# Side-chain swaps in a nanobody against a plasmid stabilization protein

The target is a plasmid stabilization protein from the Microgenomates group, possibly a single domain of it. The binder is a nanobody (VHH).

Target sequence: MITVNFHKSFLKSYGKRIKNNQKLKLQAIDRVELFKTDRSNSLLKDHPLTGKKQGLRAFSITGDVRIVYHFVSDDFVEFLDIGSHNQVD

Starting nanobody: QLQLVESGGGLVQPGGSLRLSCEASGFISYSDITAWYRQAPGKQRELVAFIYLFDYTKYADSVKGRFTISRDNAKNTVYLQMNSLRPEDTAIYYCAKKSQLSSLSNMDYWGKGTPVTVSS

This is the structural model for those sequences.
Amino acid sequence: MITVNFHKSFLKSYGKRIKNNQKLKLQAIDRVELFKTDRSNSLLKDHPLTGKKQGLRAFSITGDVRIVYHFVSDDFVEFLDIGSHNQVD
Amino acid sequence: QLQLVESGGGLVQPGGSLRLSCEASGFISYSDITAWYRQAPGKQRELVAFIYLFDYTKYADSVKGRFTISRDNAKNTVYLQMNSLRPEDTAIYYCAKKSQLSSLSNMDYWGKGTPVTVSS
Repeated sequence: MITVNFHKSFLKSYGKRIKNNQKLKLQAIDRVELFKTDRSNSLLKDHPLTGKKQGLRAFSITGDVRIVYHFVSDDFVEFLDIGSHNQVD
Repeated sequence: QLQLVESGGGLVQPGGSLRLSCEASGFISYSDITAWYRQAPGKQRELVAFIYLFDYTKYADSVKGRFTISRDNAKNTVYLQMNSLRPEDTAIYYCAKKSQLSSLSNMDYWGKGTPVTVSS
């Protein structure tokens, strides 16, 4: 099971884009639970990023919203950003 | 071995306030569930509050509006601010931790508890 920590850039984006949207917040919680227990699940669309974001990964929360993250170690990740495709790319 | 140590319990008059602390001996991530439970004499242990992930919090109906759970990850500490205390809040308060939300009935780690007595 994957352990998750938050970079302060993630906390800033969460506060700006997610925190006050109750539906999206609950969807994010549910999808992060899935990510922790079954990262290979197809609903996540977990994938490496390219270009300027090479070395990072993203997975889907719902619709266009995703989390950008990287591995700190094999079972430990740090979330870096959350938002729509245009916001996090 | 992770250890959870509660503090801040004591004797208080009705209407008073206490702040409980739960300090962990090791790292507590945002992805951990930390909860406060309580057990009065002759009663089953009950969930009081938990905090999870994006500061998602839930409270027992009996404490809503009076108790507040919070966390300070830099100190590996979770707090329970208890206001407007009543005699029925008298119990041993336990801190508990779990790494997954799927079942709150099976916490992975428990503290030894801190007693709270609310009486005149």

The target site has a strand portion (T3, V4, N5, F6 and F76), with M1 in a loop at the chain's start. Its helical portion mixes nonpolar and aromatic residues (F10, Y14, L26, A28, I29 and V32) with polar ones (K25, E33, K36 and T37). Initially, the nanobody's CDR1 loop lies mainly along the strands, CDR2 faces the helical surface, and CDR3 reaches target M1 and K36.

All structures and binding effects described here are computed, not measured. Numbering runs sequentially along each chain and follows no antibody scheme. Each step makes one or more swaps in the parent, the best design so far, and is judged against it.

## Step 1: K98G and S102R

The calculation favors K98G with S102R, and this variant becomes the parent. Neither CDR3 position touches the target steadily before or after, and binder Y52 stops packing against target I29. The contacts do not explain the gain, and neither swap can be credited alone.

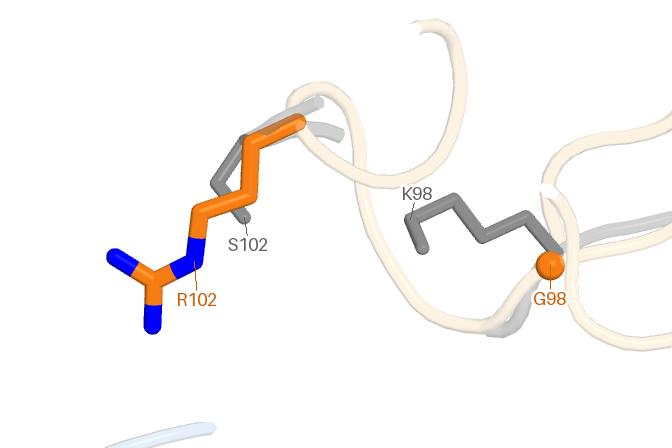
K98G and S102R, with old side chains in gray and new ones in orange; target residues, blue in close-ups, are too distant to appear here. Throughout, dashed lines are the polar contacts of just the one model drawn; the text goes by what most predictions agree on, which may be fewer bonds.

## Step 2: Y52R

Y52R is strongly disfavored. In the parent, this CDR2 tyrosine hydrogen-bonds to target E33 and K36, whereas the arginine variant has no reliable predicted placement. Arginine could in principle pair with E33, but repulsion from K36 or the loss of the rigid ring may outweigh that.

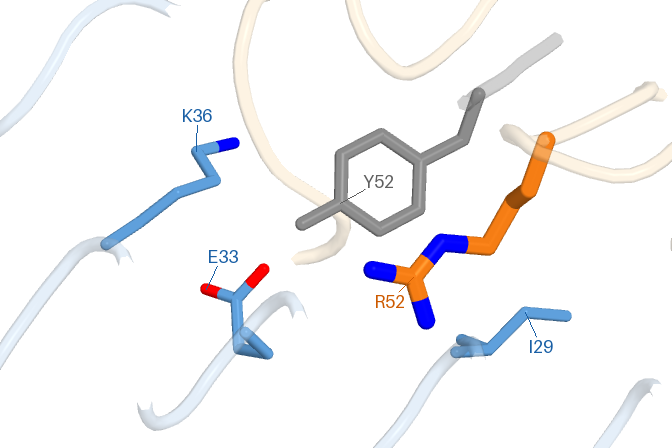
Y52R with target I29, E33 and K36.

## Step 3: L53I

The calculation is essentially indifferent to L53I, so the parent keeps leucine. This CDR2 residue rests against target I29 and V32. Isoleucine holds those contacts and adds target F6, while binder Y52 regains target I29. The nonpolar patch seems to accept either isomer, and added contacts need not improve a design.

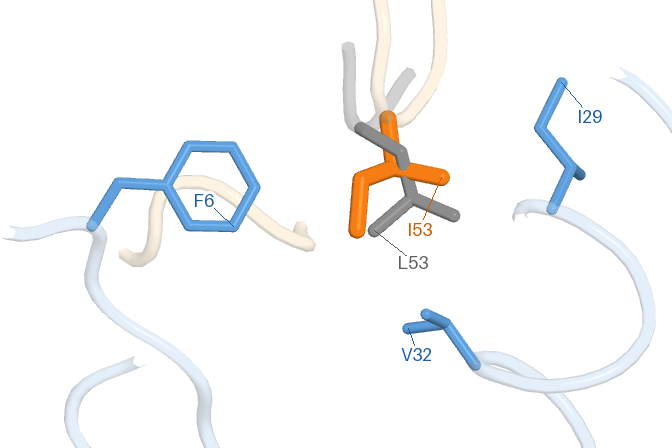
L53I beside target F6, I29 and V32.

## Step 4: S29I and Q100L

Together, S29I and Q100L are favored, and both carry forward. In CDR1, S29 only grazes target T3 and V4, while isoleucine settles against T3. In CDR3, Q100 contacts target M1, and leucine extends that reach to E33 and T37. Binder Y52 also gains packing with target I29 and E33 but loses its hydrogen bond to K36.

Polar side chains have carbon atoms that a nonpolar neighbor can cover, which may explain the benefit. This step alone cannot divide the credit.

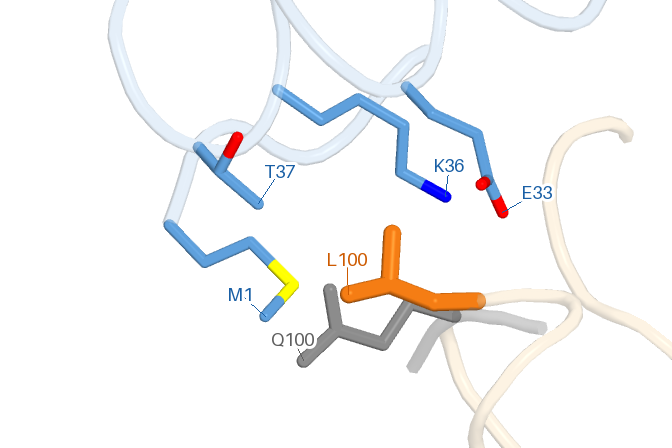
Q100L with target M1, E33, K36 and T37.

## Step 5: F54Y

The calculation strongly disfavors F54Y. In the parent, F54 of CDR2 nestles among target F6, F10, Y14, K25, A28, I29 and V32, and its backbone hydrogen-bonds to Y14 and K25. With tyrosine, no dependable complex is predicted. The only addition is a hydroxyl, so this largely nonpolar pocket probably lacks either room or a partner for it.

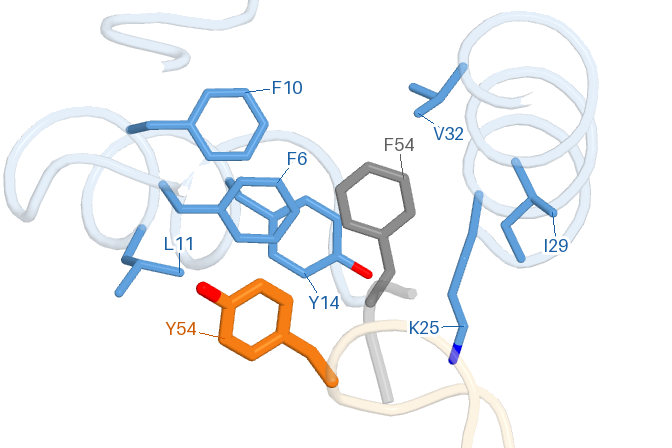
F54Y, laid onto the parent's pose, among target F6, F10, L11, Y14, K25, I29 and V32.

## Step 6: Y56L

Y56L makes little difference to the calculation and is not kept. The CDR2 tyrosine lies against target L26 and I29, while leucine reaches only I29. The contact with L26 therefore appears dispensable.

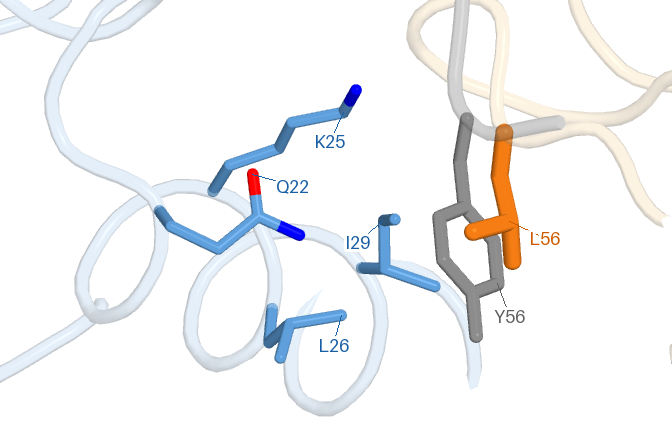
Y56L near target Q22, K25, L26 and I29.

## Step 7: I28L and F54E

Combining I28L with F54E is heavily disfavored. The parent's I28 bonds through its backbone to target N5, and F54 fills the pocket, but the variant cannot be placed with confidence. Burying a carboxylate among nonpolar groups is costly, making F54E the likelier cause, although I28L may contribute.

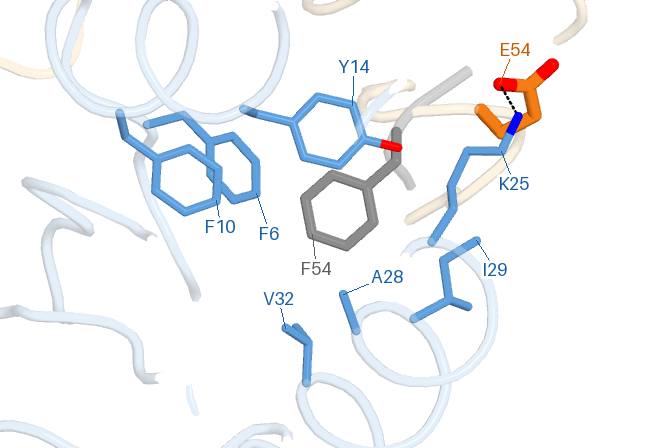
F54E with target F6, F10, Y14, K25, A28, I29 and V32.

## Step 8: S31M and S99M

The calculation disfavors S31M with S99M. In CDR1, S31 hydrogen-bonds to the backbone of target V4 and engages K36 through both side chain and backbone. Methionine trades these bonds for packing against target F6. Binder I29 also loses target T3, and binder L53 loses target I29.

In CDR3, M99 preserves serine's contact with target M1 and its backbone bond to K36. The damage thus seems to center on position 31, though the swaps are not separated.

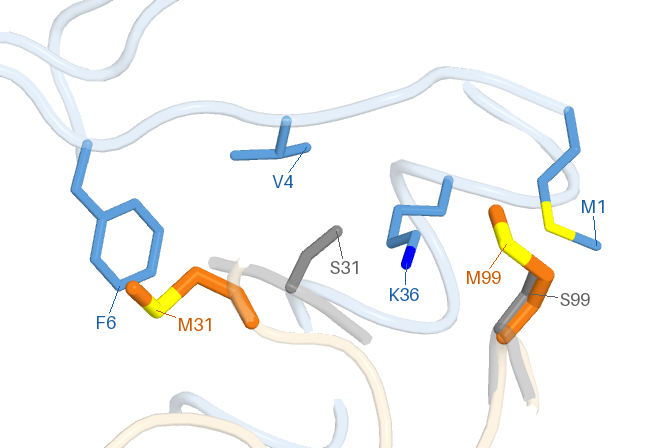
S31M and S99M with target M1, V4, F6 and K36.

## Step 9: L53H and F54I

L53H plus F54I is disfavored by a wide margin. The parent's L53 covers target I29 and V32 beside the F54 pocket, whereas the variant has no convincing modelled arrangement. Histidine brings polarity to a greasy patch, and isoleucine lacks the size and flat shape of phenylalanine. Either change could be responsible.

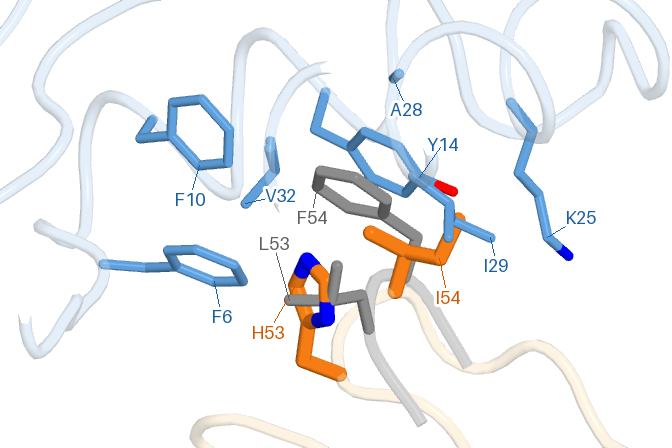
L53H and F54I, laid onto the parent's pose, with target residues including F6, F10, Y14, I29 and V32.

## Step 10: I29S and L100G

The pair I29S and L100G is disfavored. Serine only brushes target T3 and V4, and glycine gives up leucine's packing with target M1, E33 and T37, leaving faint contact with E33 and K36. New hydrogen bonds, from binder Y30 to target V4 and from binder Y52 to target K36, apparently fail to compensate for the lost packing.

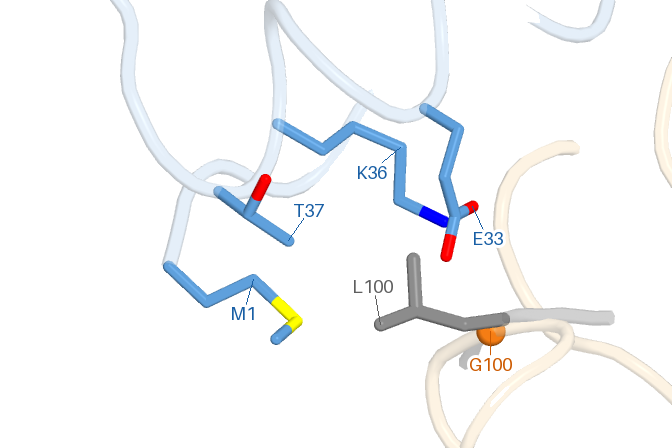
L100G beside target M1, E33, K36 and T37.

## Step 11: S31D

On its own, S31D is disfavored by the calculation. Aspartate keeps the bond to the backbone of target V4 and forms a salt bridge with K36 in place of serine's hydrogen bonds. However, binder S99 loses its backbone bond to target K36, L100 loses target M1, and L53 loses target I29. An attractive charge pair may cost more than it earns when it disturbs its neighbors.

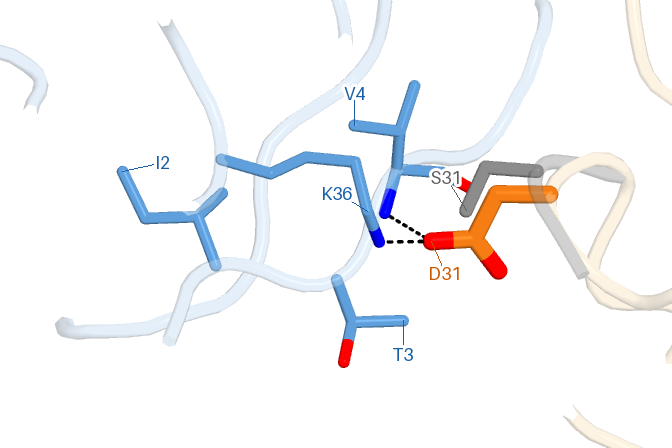
S31D with target I2, T3, V4 and K36.

## Step 12: I29S and L53I

I29S with L53I comes out about level, and the parent stands. Serine exchanges packing against target T3 for a hydrogen bond to the V4 backbone, while I53 again adds target F6. Since L53I alone is neutral in step 3, binder position 29 appears tolerant. That suggests, without proving, that position 100 matters more in steps 4 and 10.

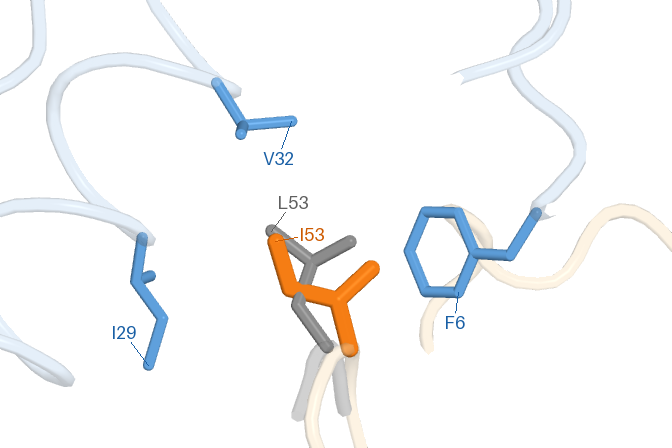
L53I with target F6, I29 and V32.

## Step 13: Y30F and L100F

The calculation sharply disfavors Y30F combined with L100F. In CDR1, Y30 lies against target N5 and F6 and bonds to N5 through its backbone, whereas F30 makes no lasting contact. F100 retains leucine's partners and adds target K36, but binder S31 loses its backbone bond to that lysine. A loosened CDR1, crowding near K36, or both could account for the result.

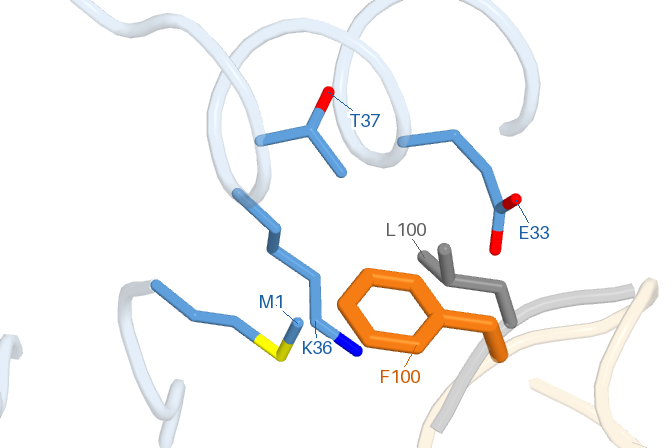
L100F among target M1, E33, K36 and T37.

## Step 14: F27T and L100Q

F27T with L100Q is disfavored. In CDR1, F27 lightly touches target F76, and threonine finds no steady partner. Q100 keeps target M1 but gives up E33 and T37, and binder S99 loses its contact with M1. This fits a preference for leucine at 100, although F27T may share the cost.

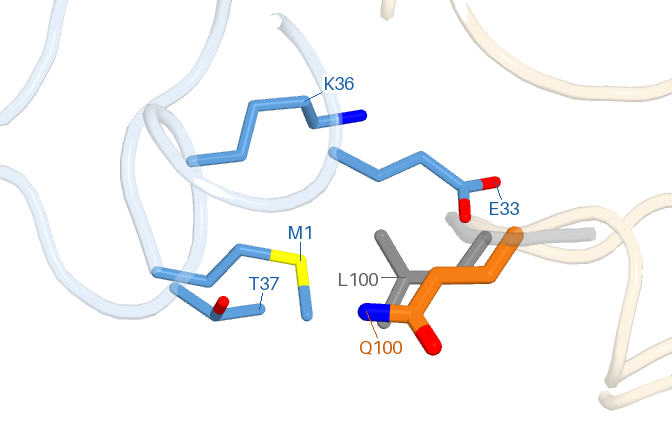
L100Q with target M1, E33, K36 and T37.

## Step 15: Y30D

Y30D is favored by the calculation and enters the parent. Aspartate preserves the packing with target N5 and F6 and the backbone bond to N5, then adds a hydrogen bond to the F6 backbone. Binder S31 gains a backbone-to-backbone bond with target V4, and L53 reaches target F6.

A short carboxylate is well suited to accepting a bond from an exposed backbone NH, and it plausibly seats CDR1 better along the strand. The phenylalanine in step 13 offers no such acceptor.

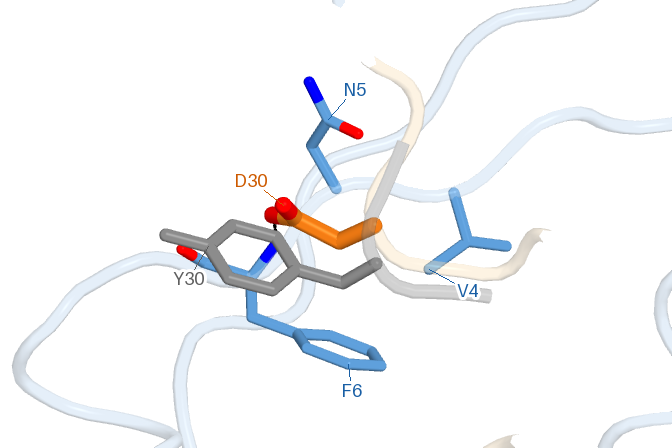
Y30D alongside target V4, N5 and F6.

## Step 16: I29V and S99A

The calculation favors I29V with S99A, giving a new parent. Both smaller residues retain the old contacts: V29 with target T3, and A99 with target M1 and, through its backbone, K36. Elsewhere, binder F27 gains target T3 and S31 gains target F6. The backbone of binder F54 bonds to target Y14 but no longer to K25. Trimming may let the loops settle more comfortably, though neither swap is isolated.

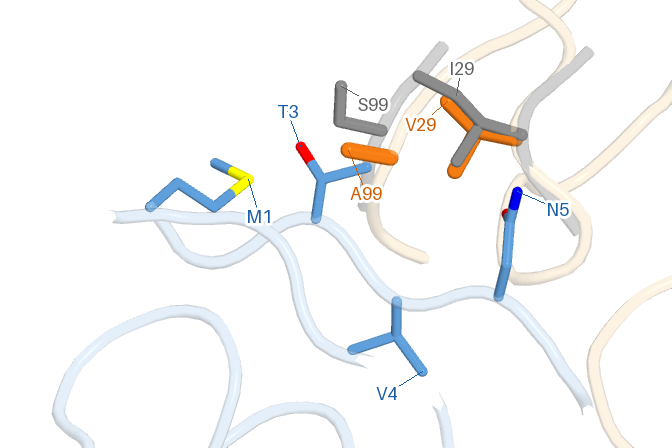
I29V and S99A with target M1, T3, V4 and N5.

## Step 17: F54Y and L101Y

Pairing F54Y with L101Y is strongly disfavored. In the parent, F54 occupies its pocket, and L101 of CDR3 meets target E33 through packing and a backbone bond. The variant yields no trustworthy binding geometry. F54Y is enough to cause such a loss in step 5, so little can be concluded about L101Y.

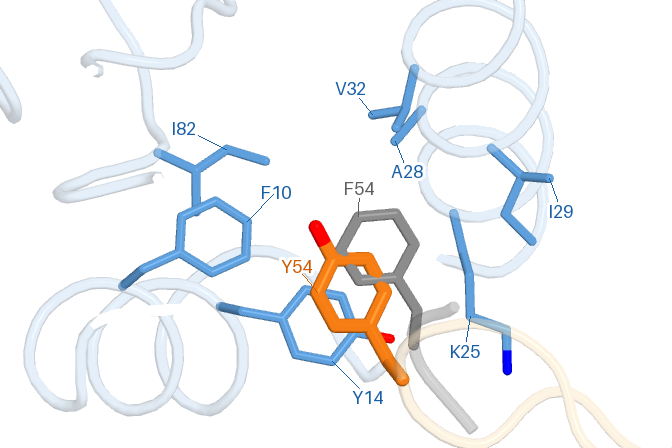
F54Y, laid onto the parent's pose, with target F10, Y14, K25, A28, I29, V32 and I82.

## Step 18: S31R and L101Q

The calculation heavily disfavors S31R with L101Q. The parent's S31 bridges target V4 and K36 while L101 lies against target E33, but the variant's placement is uncertain. A long cation beside K36 is a plausible cause, consistent with the other larger residues tried at 31. An effect of L101Q cannot be excluded.

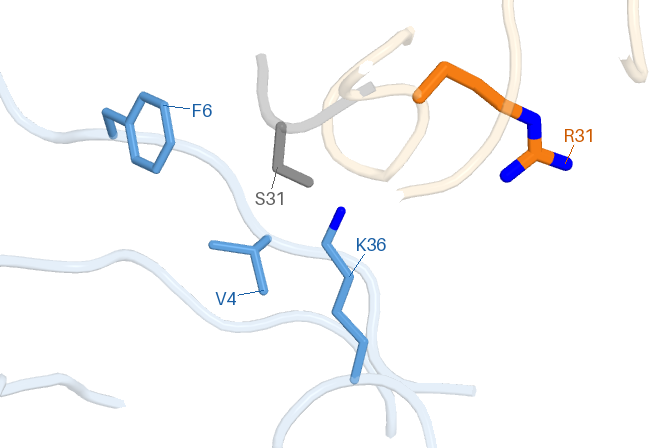
S31R, laid onto the parent's pose, near target V4, F6 and K36.

## The resulting design

The best design comes from step 16 and carries S29V (by way of isoleucine), Y30D, K98G, S99A, Q100L and S102R. The calculation strongly favors it over the start, and its interface is predicted with confidence.

Final nanobody: QLQLVESGGGLVQPGGSLRLSCEASGFIVDSDITAWYRQAPGKQRELVAFIYLFDYTKYADSVKGRFTISRDNAKNTVYLQMNSLRPEDTAIYYCAKGALLRSLSNMDYWGKGTPVTVSS

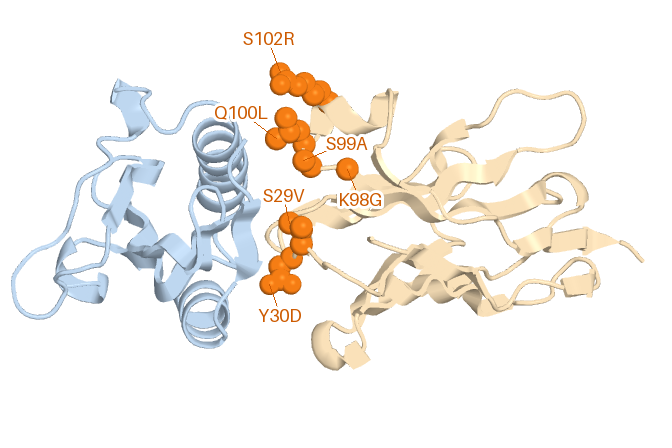
The whole final complex, with the target in pale blue, the binder in pale orange, and side chains that differ from the start as orange spheres.

## What this target wants from a binder

On the helical surface, the predictions favor phenylalanine at binder position 54, in the pocket lined by target F10, Y14, K25, A28, I29 and V32. Beside it, they favor tyrosine at 52 to hydrogen-bond with target E33. Leucine or isoleucine serves at 53, and tyrosine or leucine at 56.

Along the strand, they favor short polar side chains that can bond to the target's backbone: aspartate at 30 for target F6, and serine at 31 for target V4 as well as the nearby K36. Near target M1, E33 and T37, the favored designs carry leucine at 100. Compact V29 and A99 are supported only as a pair, as are G98 and R102.

The predictions argue against tyrosine at 54, arginine at 52 and aspartate at 31, each disfavored alone. Paired swaps also caution against glutamate or isoleucine at 54, histidine at 53, long side chains at 31, and glycine, glutamine or phenylalanine at 100. On this surface, a close fit appears to do more for predicted binding than simply placing a charge next to its opposite.